# Two helices on a STAS domain: what the target accepts, swap by swap

Let's begin with the two partners. The target is a STAS domain-containing protein from Cerasicoccus, and the chain used here may be just one domain of it.

Target sequence: MKLNIDSIELSNGRITCFLNGVLDTNTSLQFDEYIHTRLSPKVKAVALDLKDLNYISSAGLRSFAKLRREMTSRGGQLVFANLSPQVEKVFDIVKAIPLREVFSSTAEMDAYLKNVQEGV

The binder is a 72-residue minibinder that meets the target through two helices.

Starting binder sequence: GLSVEEQIAAETAERYRLADIFMEEVQQMNIMRENPPGSPEYQAALARHEELSAEYDRRYAALQRAVARRLQ

Predicted structure:
């Protein structure tokens, strides 16, 4: 079990999800399914609490991008709270560098992301 | 009167304020999850969470009205 997700619903279509563990290829599918079952049309804002998220792969980044696109399409908000140092470094890198343009394969990208997060 | 551009800028600023309130609520929810429901820490976090939720709701409603007026 590499990922646990809890959620709390709040007023005005808000939901907070608390992620504990890692977002790799398998657990990103678990995250996508969890979100899919809870993201009814009424949801207007999502907060992801990443305090206990210790690792994110390229698959996890794609899952977050997909959620951001969905929230943008419905005129809503996506906020990320409490990034760990490892995940924060990845977010900073992704903002500065289009990783898909730098790496020739998913495997190469994920090796890089792992190294960055282990070096924190 | 504000121009359309100024209205959009004001609405954007308000969305950032809403996001900040929501993030602070997340912190209170973490305190509640880390402490027993009867503890002083839990009760203080619950009270703060309720204040933030009410403020979020007031600002959200005002923003929705401002957006509706602009789109008339």
């Amino acid at each position: 079990m590499k990922l646990n997700i809890d959620s709390i619903e709040l007023s005005n279509g808000r939901i907070t999800c608390f992620l504990n563990g890692v977002l790799d290829t398998n657990t990103s599918l678990q995250f996508d399914e969890y979100i899919h079952t809870r993201l009814s049309p009424k949801v207007k804002a999502v907060a992801l609490d990443l305090k206990d998220l210790n690792y994110i792969s390229s698959a996890g980044l794609r899952s977050f991008a997909k959620l951001r696109r969905e929230m943008t399409s419905r005129g809503g908000q996506l906020v990320f709270a409490n990034l760990s140092p490892q995940v924060e470094k990845v977010f900073d890198i992704v903002k500065a560098i289009p990783l898909r343009e730098v790496f020739s394969s998913t495997a190469e990208m994920d090796a890089y992301l792992k190294n960055v997060q282990e070096g924190v | 009167g504000l121009s359309v551009e100024e209205q959009i800028a004001a609405e954007t600023a308000e969305r950032y304020r809403l996001a900040d309130i929501f993030m602070e609520e997340v912190q209170q929810m973490n305190i509640m999850r880390e402490n027993p429901p009867g503890s002083p820490e839990y009760q203080a976090a619950l009270a703060r969470h309720e204040e933030l939720s009410a403020e979020y709701d007031r600002r959200y409603a005002a923003l929705q009205r401002a957006v509706a007026r602009r789109l008339q």

Treat each pose and each effect on binding as a model's reasonable guess from predicted structure; nothing here has been measured.

In the starting pose, helix 1 does most of the work. Its F22, M23, V26 and M29 lie against a largely nonpolar patch on the target's strands, which includes I8, L10, F18, A45, V46, A47 and V79. Charged pairs surround that patch: binder E25 with target R14, binder R33 with target D6, and binder E34 with target K51. Binder R15 hydrogen-bonds to target Q77 through its backbone, while Q27 and N30 reach target N82 and D49. Helix 2 adds S53, Y56, D57 and Y60, which meet target S11, N12 and R14.

Each variant below is compared with the reference, meaning the best design so far. At the outset, that is the starting design.

## 1. E25G

The first swap is on helix 1, where E25 forms a salt bridge with target R14. Glycine has no side chain to offer in its place.

The predicted effect is strongly negative, and the reference stays as it is. The model no longer settles on a trustworthy pose, so there are no new contacts to interpret. A likely reason is that R14 loses its negatively charged partner.

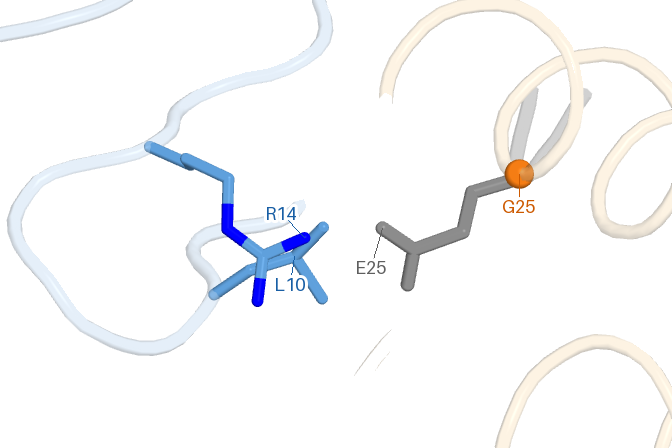
E25G in close-up, with the old side chain in gray, the new residue in orange and target residues L10 and R14 in blue. Dashes in these pictures mark polar contacts in a single prediction; some don't hold up in repeat predictions, and the text doesn't count them.

## 2. R33Y

Further along helix 1, R33 does two jobs: it forms a salt bridge with target D6 and lies against target F18. Tyrosine keeps some bulk and adds an aromatic ring, but it gives up the positive charge.

Here too the predicted effect is strongly negative, and the swap is dropped. The variant has no reliable pose. Losing the charge opposite D6 is the plainest explanation, though without a pose it remains an inference.

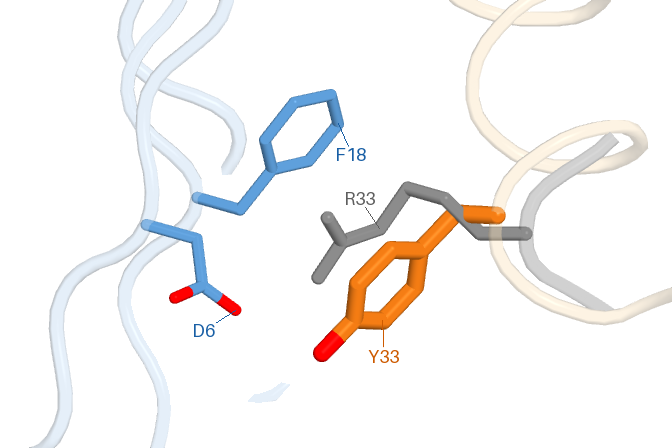
R33Y, with the variant laid onto the earlier design's pose, near target residues D6 and F18.

## 3. E25D + Y60H

This variant makes two swaps. E25D keeps the negative charge facing target R14 but shortens the side chain. On helix 2, Y60H replaces a tyrosine that rests against target N12.

The pair has a strongly negative predicted effect, so neither swap is kept. D25 still forms the salt bridge with R14, but H60 finds no lasting contact, and F22 loses its hold on target L10. Keeping the charge pair is evidently not enough here. Because the swaps came together, the loss can't be assigned to either one.

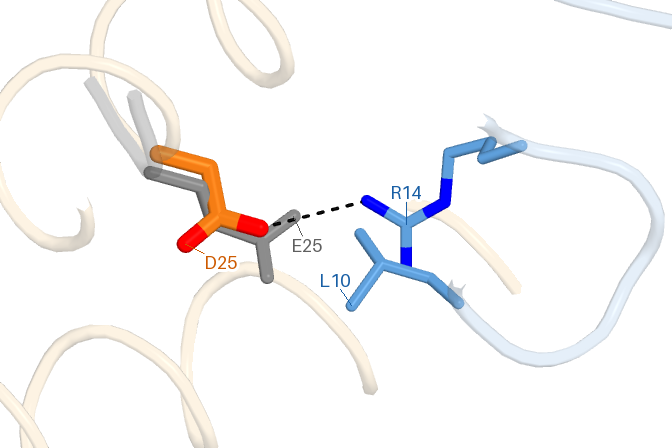
E25D in close-up, with target residues L10 and R14.

## 4. A19H

A19 sits near the start of the helix 1 contact surface, where it only grazes target Q77 and V79. Histidine is much larger and more polar.

The model gives this variant a strongly negative predicted effect, and the reference is unchanged. H19 does gain a firmer contact with V79. Elsewhere, though, F22 lets go of target L10 and Q27 loses its hydrogen bond to target N82. The larger side chain may disturb its neighbors more than its own contact helps.

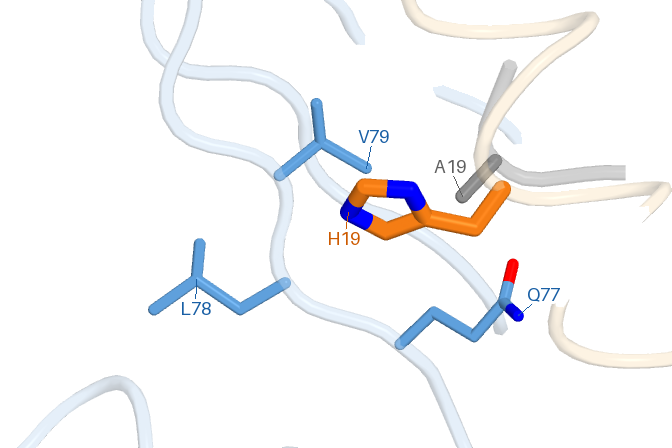
A19H in close-up, with target residues Q77, L78 and V79.

## 5. M23I

M23 lies against target V79. Isoleucine is also nonpolar, but it is branched and less flexible.

This time the predicted effect is positive, and M23I is carried forward into a new reference. I23 keeps the V79 contact, and nearby V26 now also reaches target A81. Q27 loses its hydrogen bond to target N82, so the gain comes despite a lost polar contact. A compact nonpolar side chain seems to suit this nonpolar spot.

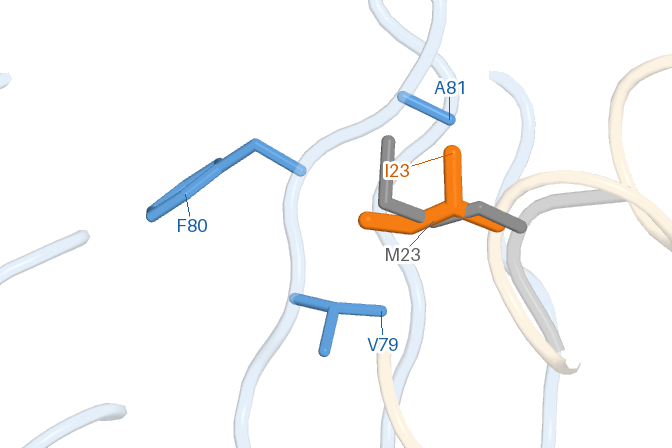
M23I in close-up, with target residues V79, F80 and A81.

## 6. I23M + E25M

Now I23, resting on target V79, goes back to methionine, while E25, paired with target R14, also becomes methionine. The result is the starting design with one difference, E25M.

The predicted effect is strongly negative, and the reference keeps both I23 and E25. No dependable pose emerges. Since the starting design had a clear pose with M23, the collapse points to E25M. Methionine can't supply the charge that R14 had been meeting.

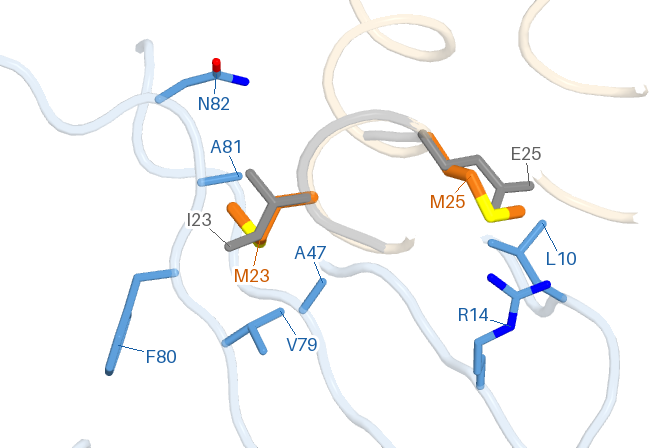
I23M and E25M, with the variant laid onto the earlier design's pose, near target residues L10, R14, A47, V79, F80, A81 and N82.

## 7. L18W + A19D

These neighbors touch the target only lightly: L18 grazes Q77, and A19 grazes Q77 and V79. The variant puts a large aromatic side chain at 18 and a negative charge at 19.

Together they have a strongly negative predicted effect, and both are left behind. The model offers no pose worth reading. Added bulk and a charge beside nonpolar V79 are both plausible causes, but this variant can't separate them.

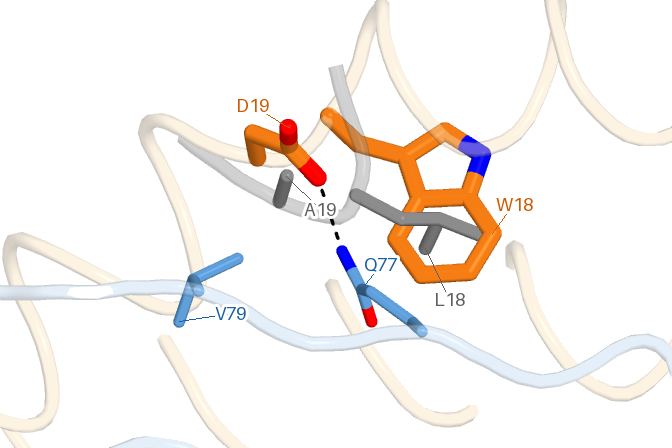
L18W and A19D in close-up, with target residues Q77 and V79.

## 8. F22Y + Y56F

F22 is central to helix 1, touching target R14, A45, V46, A47 and V79. On helix 2, Y56 lies against R14. The two swaps add a hydroxyl at 22 and remove one at 56.

The predicted effect is again strongly negative, and the reference holds. The binder now sits somewhere else: Y22 meets target K89, V90 and I93, and F56 also meets I93. A polar hydroxyl may be unwelcome in the nonpolar patch that F22 occupied, but the paired swaps leave that unproven.

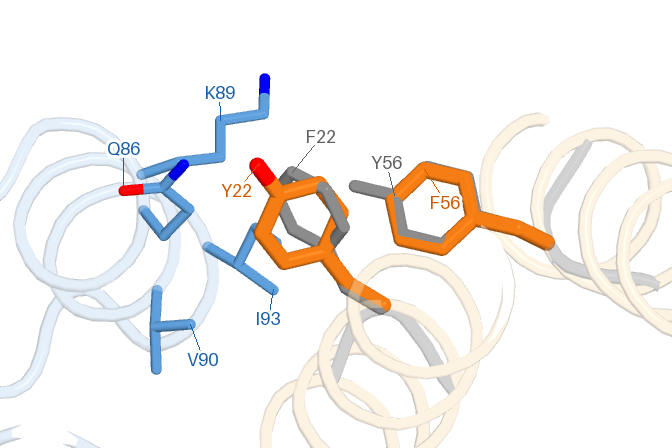
F22Y and Y56F, with the old binder laid onto the new pose, near target residues Q86, K89, V90 and I93.

## 9. A19I

Back to A19 and its light touch on target Q77 and V79. This time the replacement is a larger nonpolar side chain.

For this variant the predicted effect is negative, though less severely so, and alanine stays. I19 makes fuller contact with both Q77 and V79, and Q27 regains its hydrogen bond to target N82. Against that, V26 loses target A81. The extra bulk may cost more than its contacts return, but the contacts alone don't settle it.

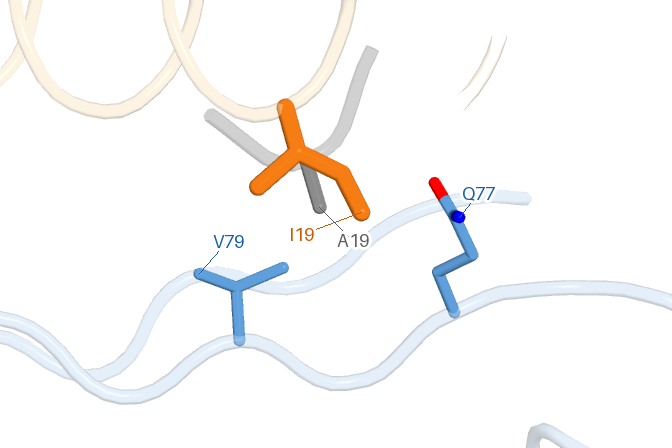
A19I in close-up, with target residues Q77 and V79.

## 10. M29L + E34N

Two swaps fall near the far end of helix 1. M29 touches target I8, L10 and F18, and leucine keeps it nonpolar. E34 forms a salt bridge with target K51, and asparagine removes that charge.

The predicted effect is positive, and both swaps enter the reference together. L29 still rests on L10 and F18 but no longer on I8, while N34 only skims K51. The contact changes don't explain the gain, and neither swap can claim it alone. They do suggest that the K51 salt bridge is dispensable in this setting.

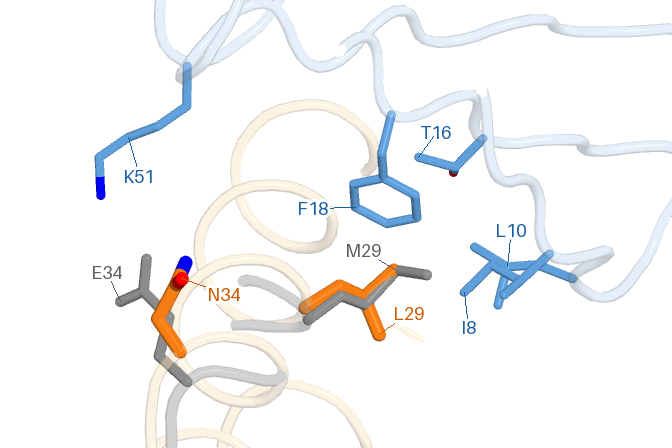
M29L and E34N in close-up, with target residues I8, L10, T16, F18 and K51.

## 11. V26T

V26 lies against target T16, D49 and A81, a mixed polar and nonpolar spot. Threonine is similar in size to valine but carries a hydroxyl.

On the model's reckoning the effect is positive, and V26T joins the reference. T26 keeps all three contacts and adds target A47, although F22 loses target L10. A side chain that is part polar and part nonpolar plausibly suits these mixed surroundings.

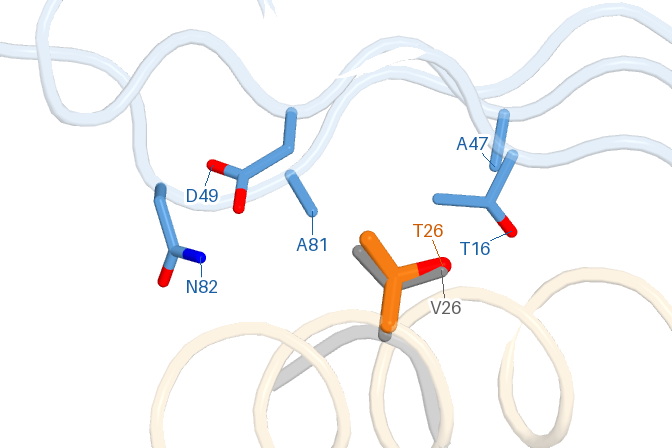
V26T in close-up, with target residues T16, A47, D49, A81 and N82.

## 12. N30T

N30 hydrogen-bonds to target D49 and also lies against D49 and K51. Threonine is another polar residue.

The predicted effect is neutral, so the reference keeps N30. T30 preserves those contacts and adds a hydrogen bond to target N82. Either polar side chain appears able to serve here, and the additional bond brings no clear predicted benefit.

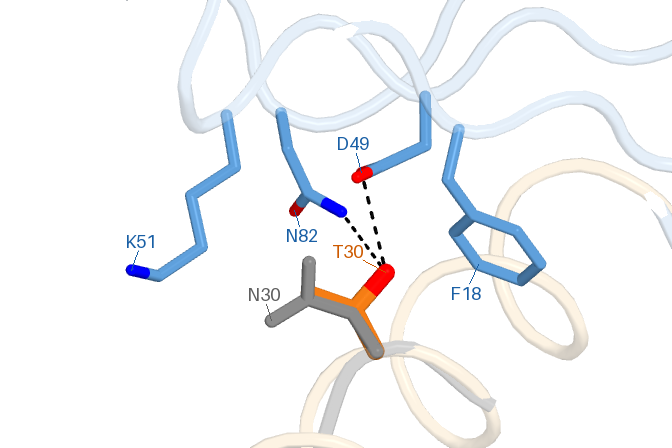
N30T in close-up, with target residues F18, D49, K51 and N82.

## 13. L18F

At position 18, leucine makes only slight contact with target Q77. Phenylalanine is nonpolar too, but larger and aromatic.

A negative predicted effect follows, and L18 remains. F18 on the binder touches Q77 just as lightly as leucine did, so the contacts don't explain the loss.

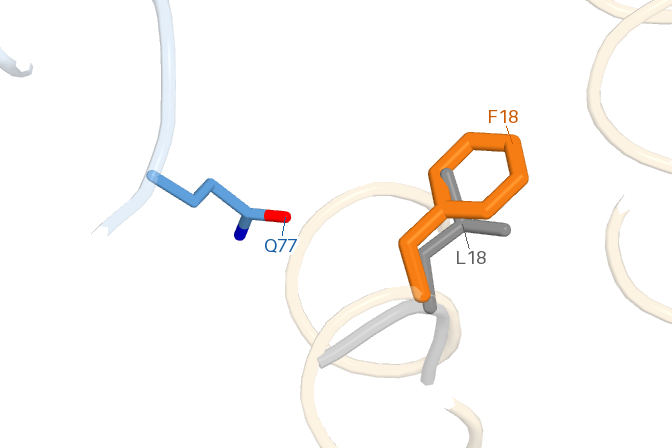
L18F in close-up, with target residue Q77.

## 14. S53V

On helix 2, S53 hydrogen-bonds to target R14. Valine is close to serine in size but has no polar group on its side chain.

The predicted effect is negative, and serine stays. V53 makes only slight contact with target S11 and R14, and L29 on helix 1 loses target L10. The missing hydrogen bond is a reasonable explanation, since a nonpolar side chain can't replace it.

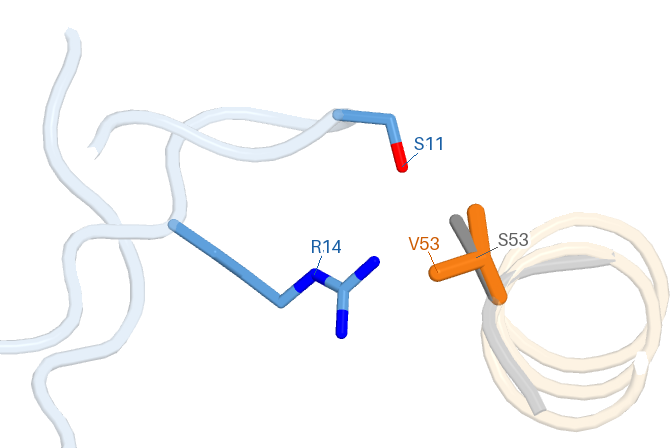
S53V in close-up, with target residues S11 and R14.

## 15. R15N

R15 makes its hydrogen bond to target Q77 through the backbone, not the side chain. Asparagine is shorter and uncharged.

Little changes: the predicted effect is neutral, and R15 is retained. N15 makes the same backbone hydrogen bond, which probably explains why the side chain matters so little.

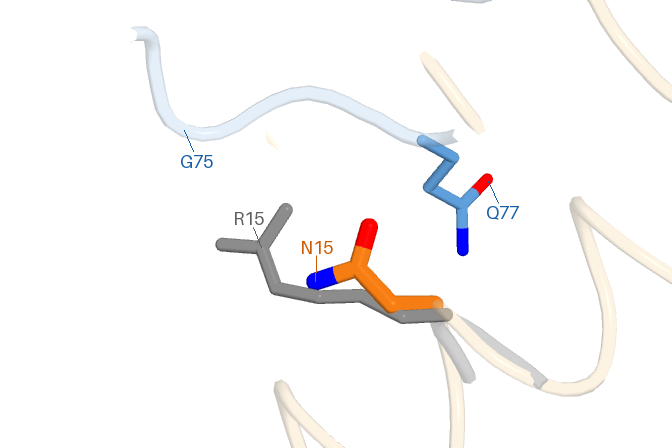
R15N in close-up, with target residues G75 and Q77.

## 16. A19I, on the newer reference

The earlier A19I swap returns, now alongside L29, N34 and T26. As before, A19 only grazes target Q77 and V79.

Once more the predicted effect is negative, and alanine stays. I19 again makes fuller contact with Q77 and V79. More contact at this position doesn't bring a better prediction, perhaps because of the added bulk.

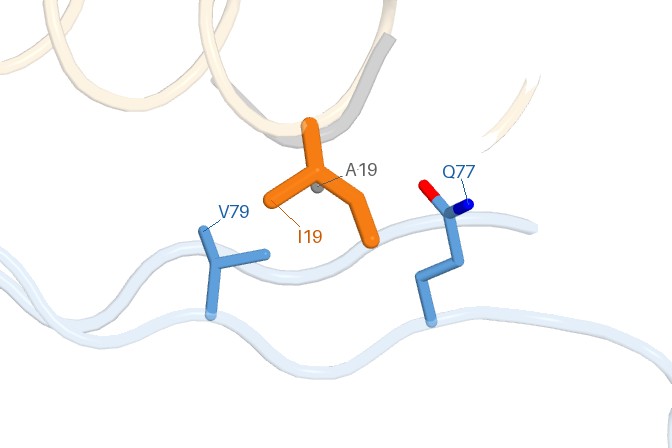
A19I in the newer reference, with target residues Q77 and V79.

## 17. R33F

R33 still pairs with target D6 and rests on target F18. Phenylalanine could in principle meet F18 ring to ring, but it has no charge for D6.

The predicted effect is strongly negative, and arginine stays. The new side chain finds no lasting contact, not even with F18. As with tyrosine, losing the positive charge is the likely problem.

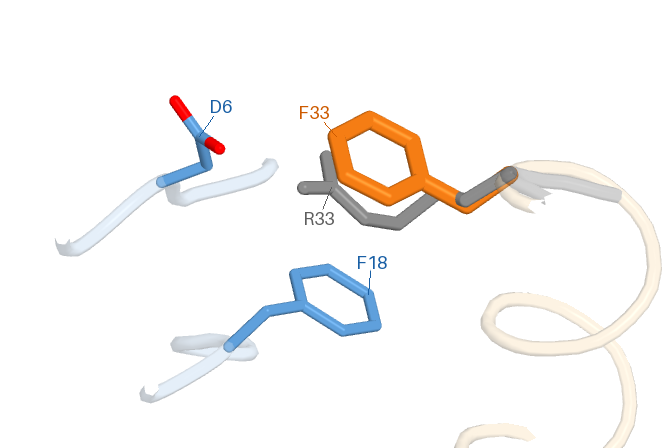
R33F in close-up, with target residues D6 and F18.

## 18. F22M + R33L

This variant changes two established contacts. F22 touches target R14, A45, V46, A47 and V79, while R33 pairs with D6 and rests on F18. Both replacements are nonpolar and flexible.

The predicted effect is strongly negative, and neither swap is adopted. M22 keeps every listed contact except R14, and L33 keeps F18 but not the D6 salt bridge. T26 also loses A47, and L29 loses L10. The missing charge at 33 fits the earlier results there, but F22M was never tried alone, so its share is unknown.

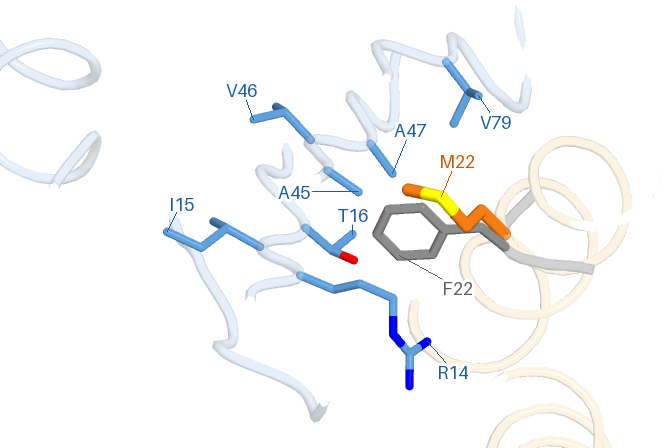
F22M in close-up, with target residues R14, I15, T16, A45, V46, A47 and V79.

## Where the reference ends up

The overall best is the reference set by V26T. It carries M23I, V26T, M29L and E34N, and is predicted to be far better than the starting design.

Final binder sequence: GLSVEEQIAAETAERYRLADIFIEETQQLNIMRNNPPGSPEYQAALARHEELSAEYDRRYAALQRAVARRLQ

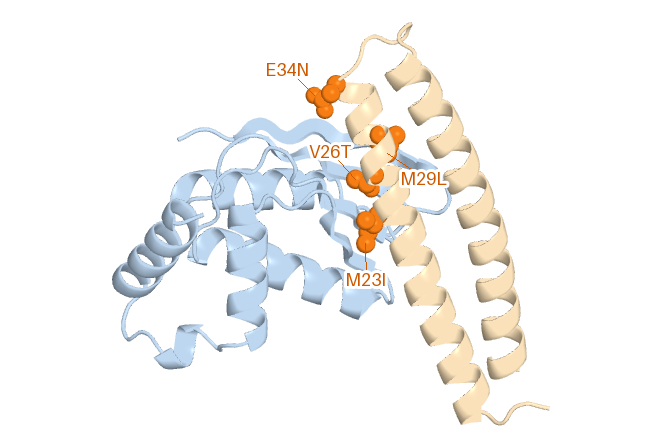
The whole final complex, with the target in pale blue, the binder in pale orange and the side chains that differ from the start as orange spheres.

## What this target wants from a binder

The predictions favor a nonpolar core on helix 1 with well-placed charges around it. At 22, phenylalanine covers target A45, V46, A47 and V79; both variants that changed it fared badly, though each carried a second swap. At 23, isoleucine is preferred to methionine against V79. Leucine at 29 sits well on L10 and F18, but its benefit can't be separated from that of E34N.

Two charges deserve the most care. Position 33 wants arginine facing target D6: tyrosine, phenylalanine and, in a paired variant, leucine all did much worse. Position 25 wants glutamate facing target R14. Glycine and methionine failed there, and aspartate did not rescue a paired variant despite keeping the salt bridge. By contrast, the charge pair with K51 appears expendable.

Polar side chains suit the mixed spots. Threonine is favored at 26, either asparagine or threonine serves at 30, and serine at 53 is a better match for R14 than valine. At 15, the backbone makes the contact, so the side chain has some freedom.

Finally, avoid adding bulk at 18 and 19. Phenylalanine at 18, and histidine or isoleucine at 19, all lowered the prediction, even where contact with the target increased. Filling space is not enough: the predictions favor side chains that match their surroundings without disturbing the rest of the interface.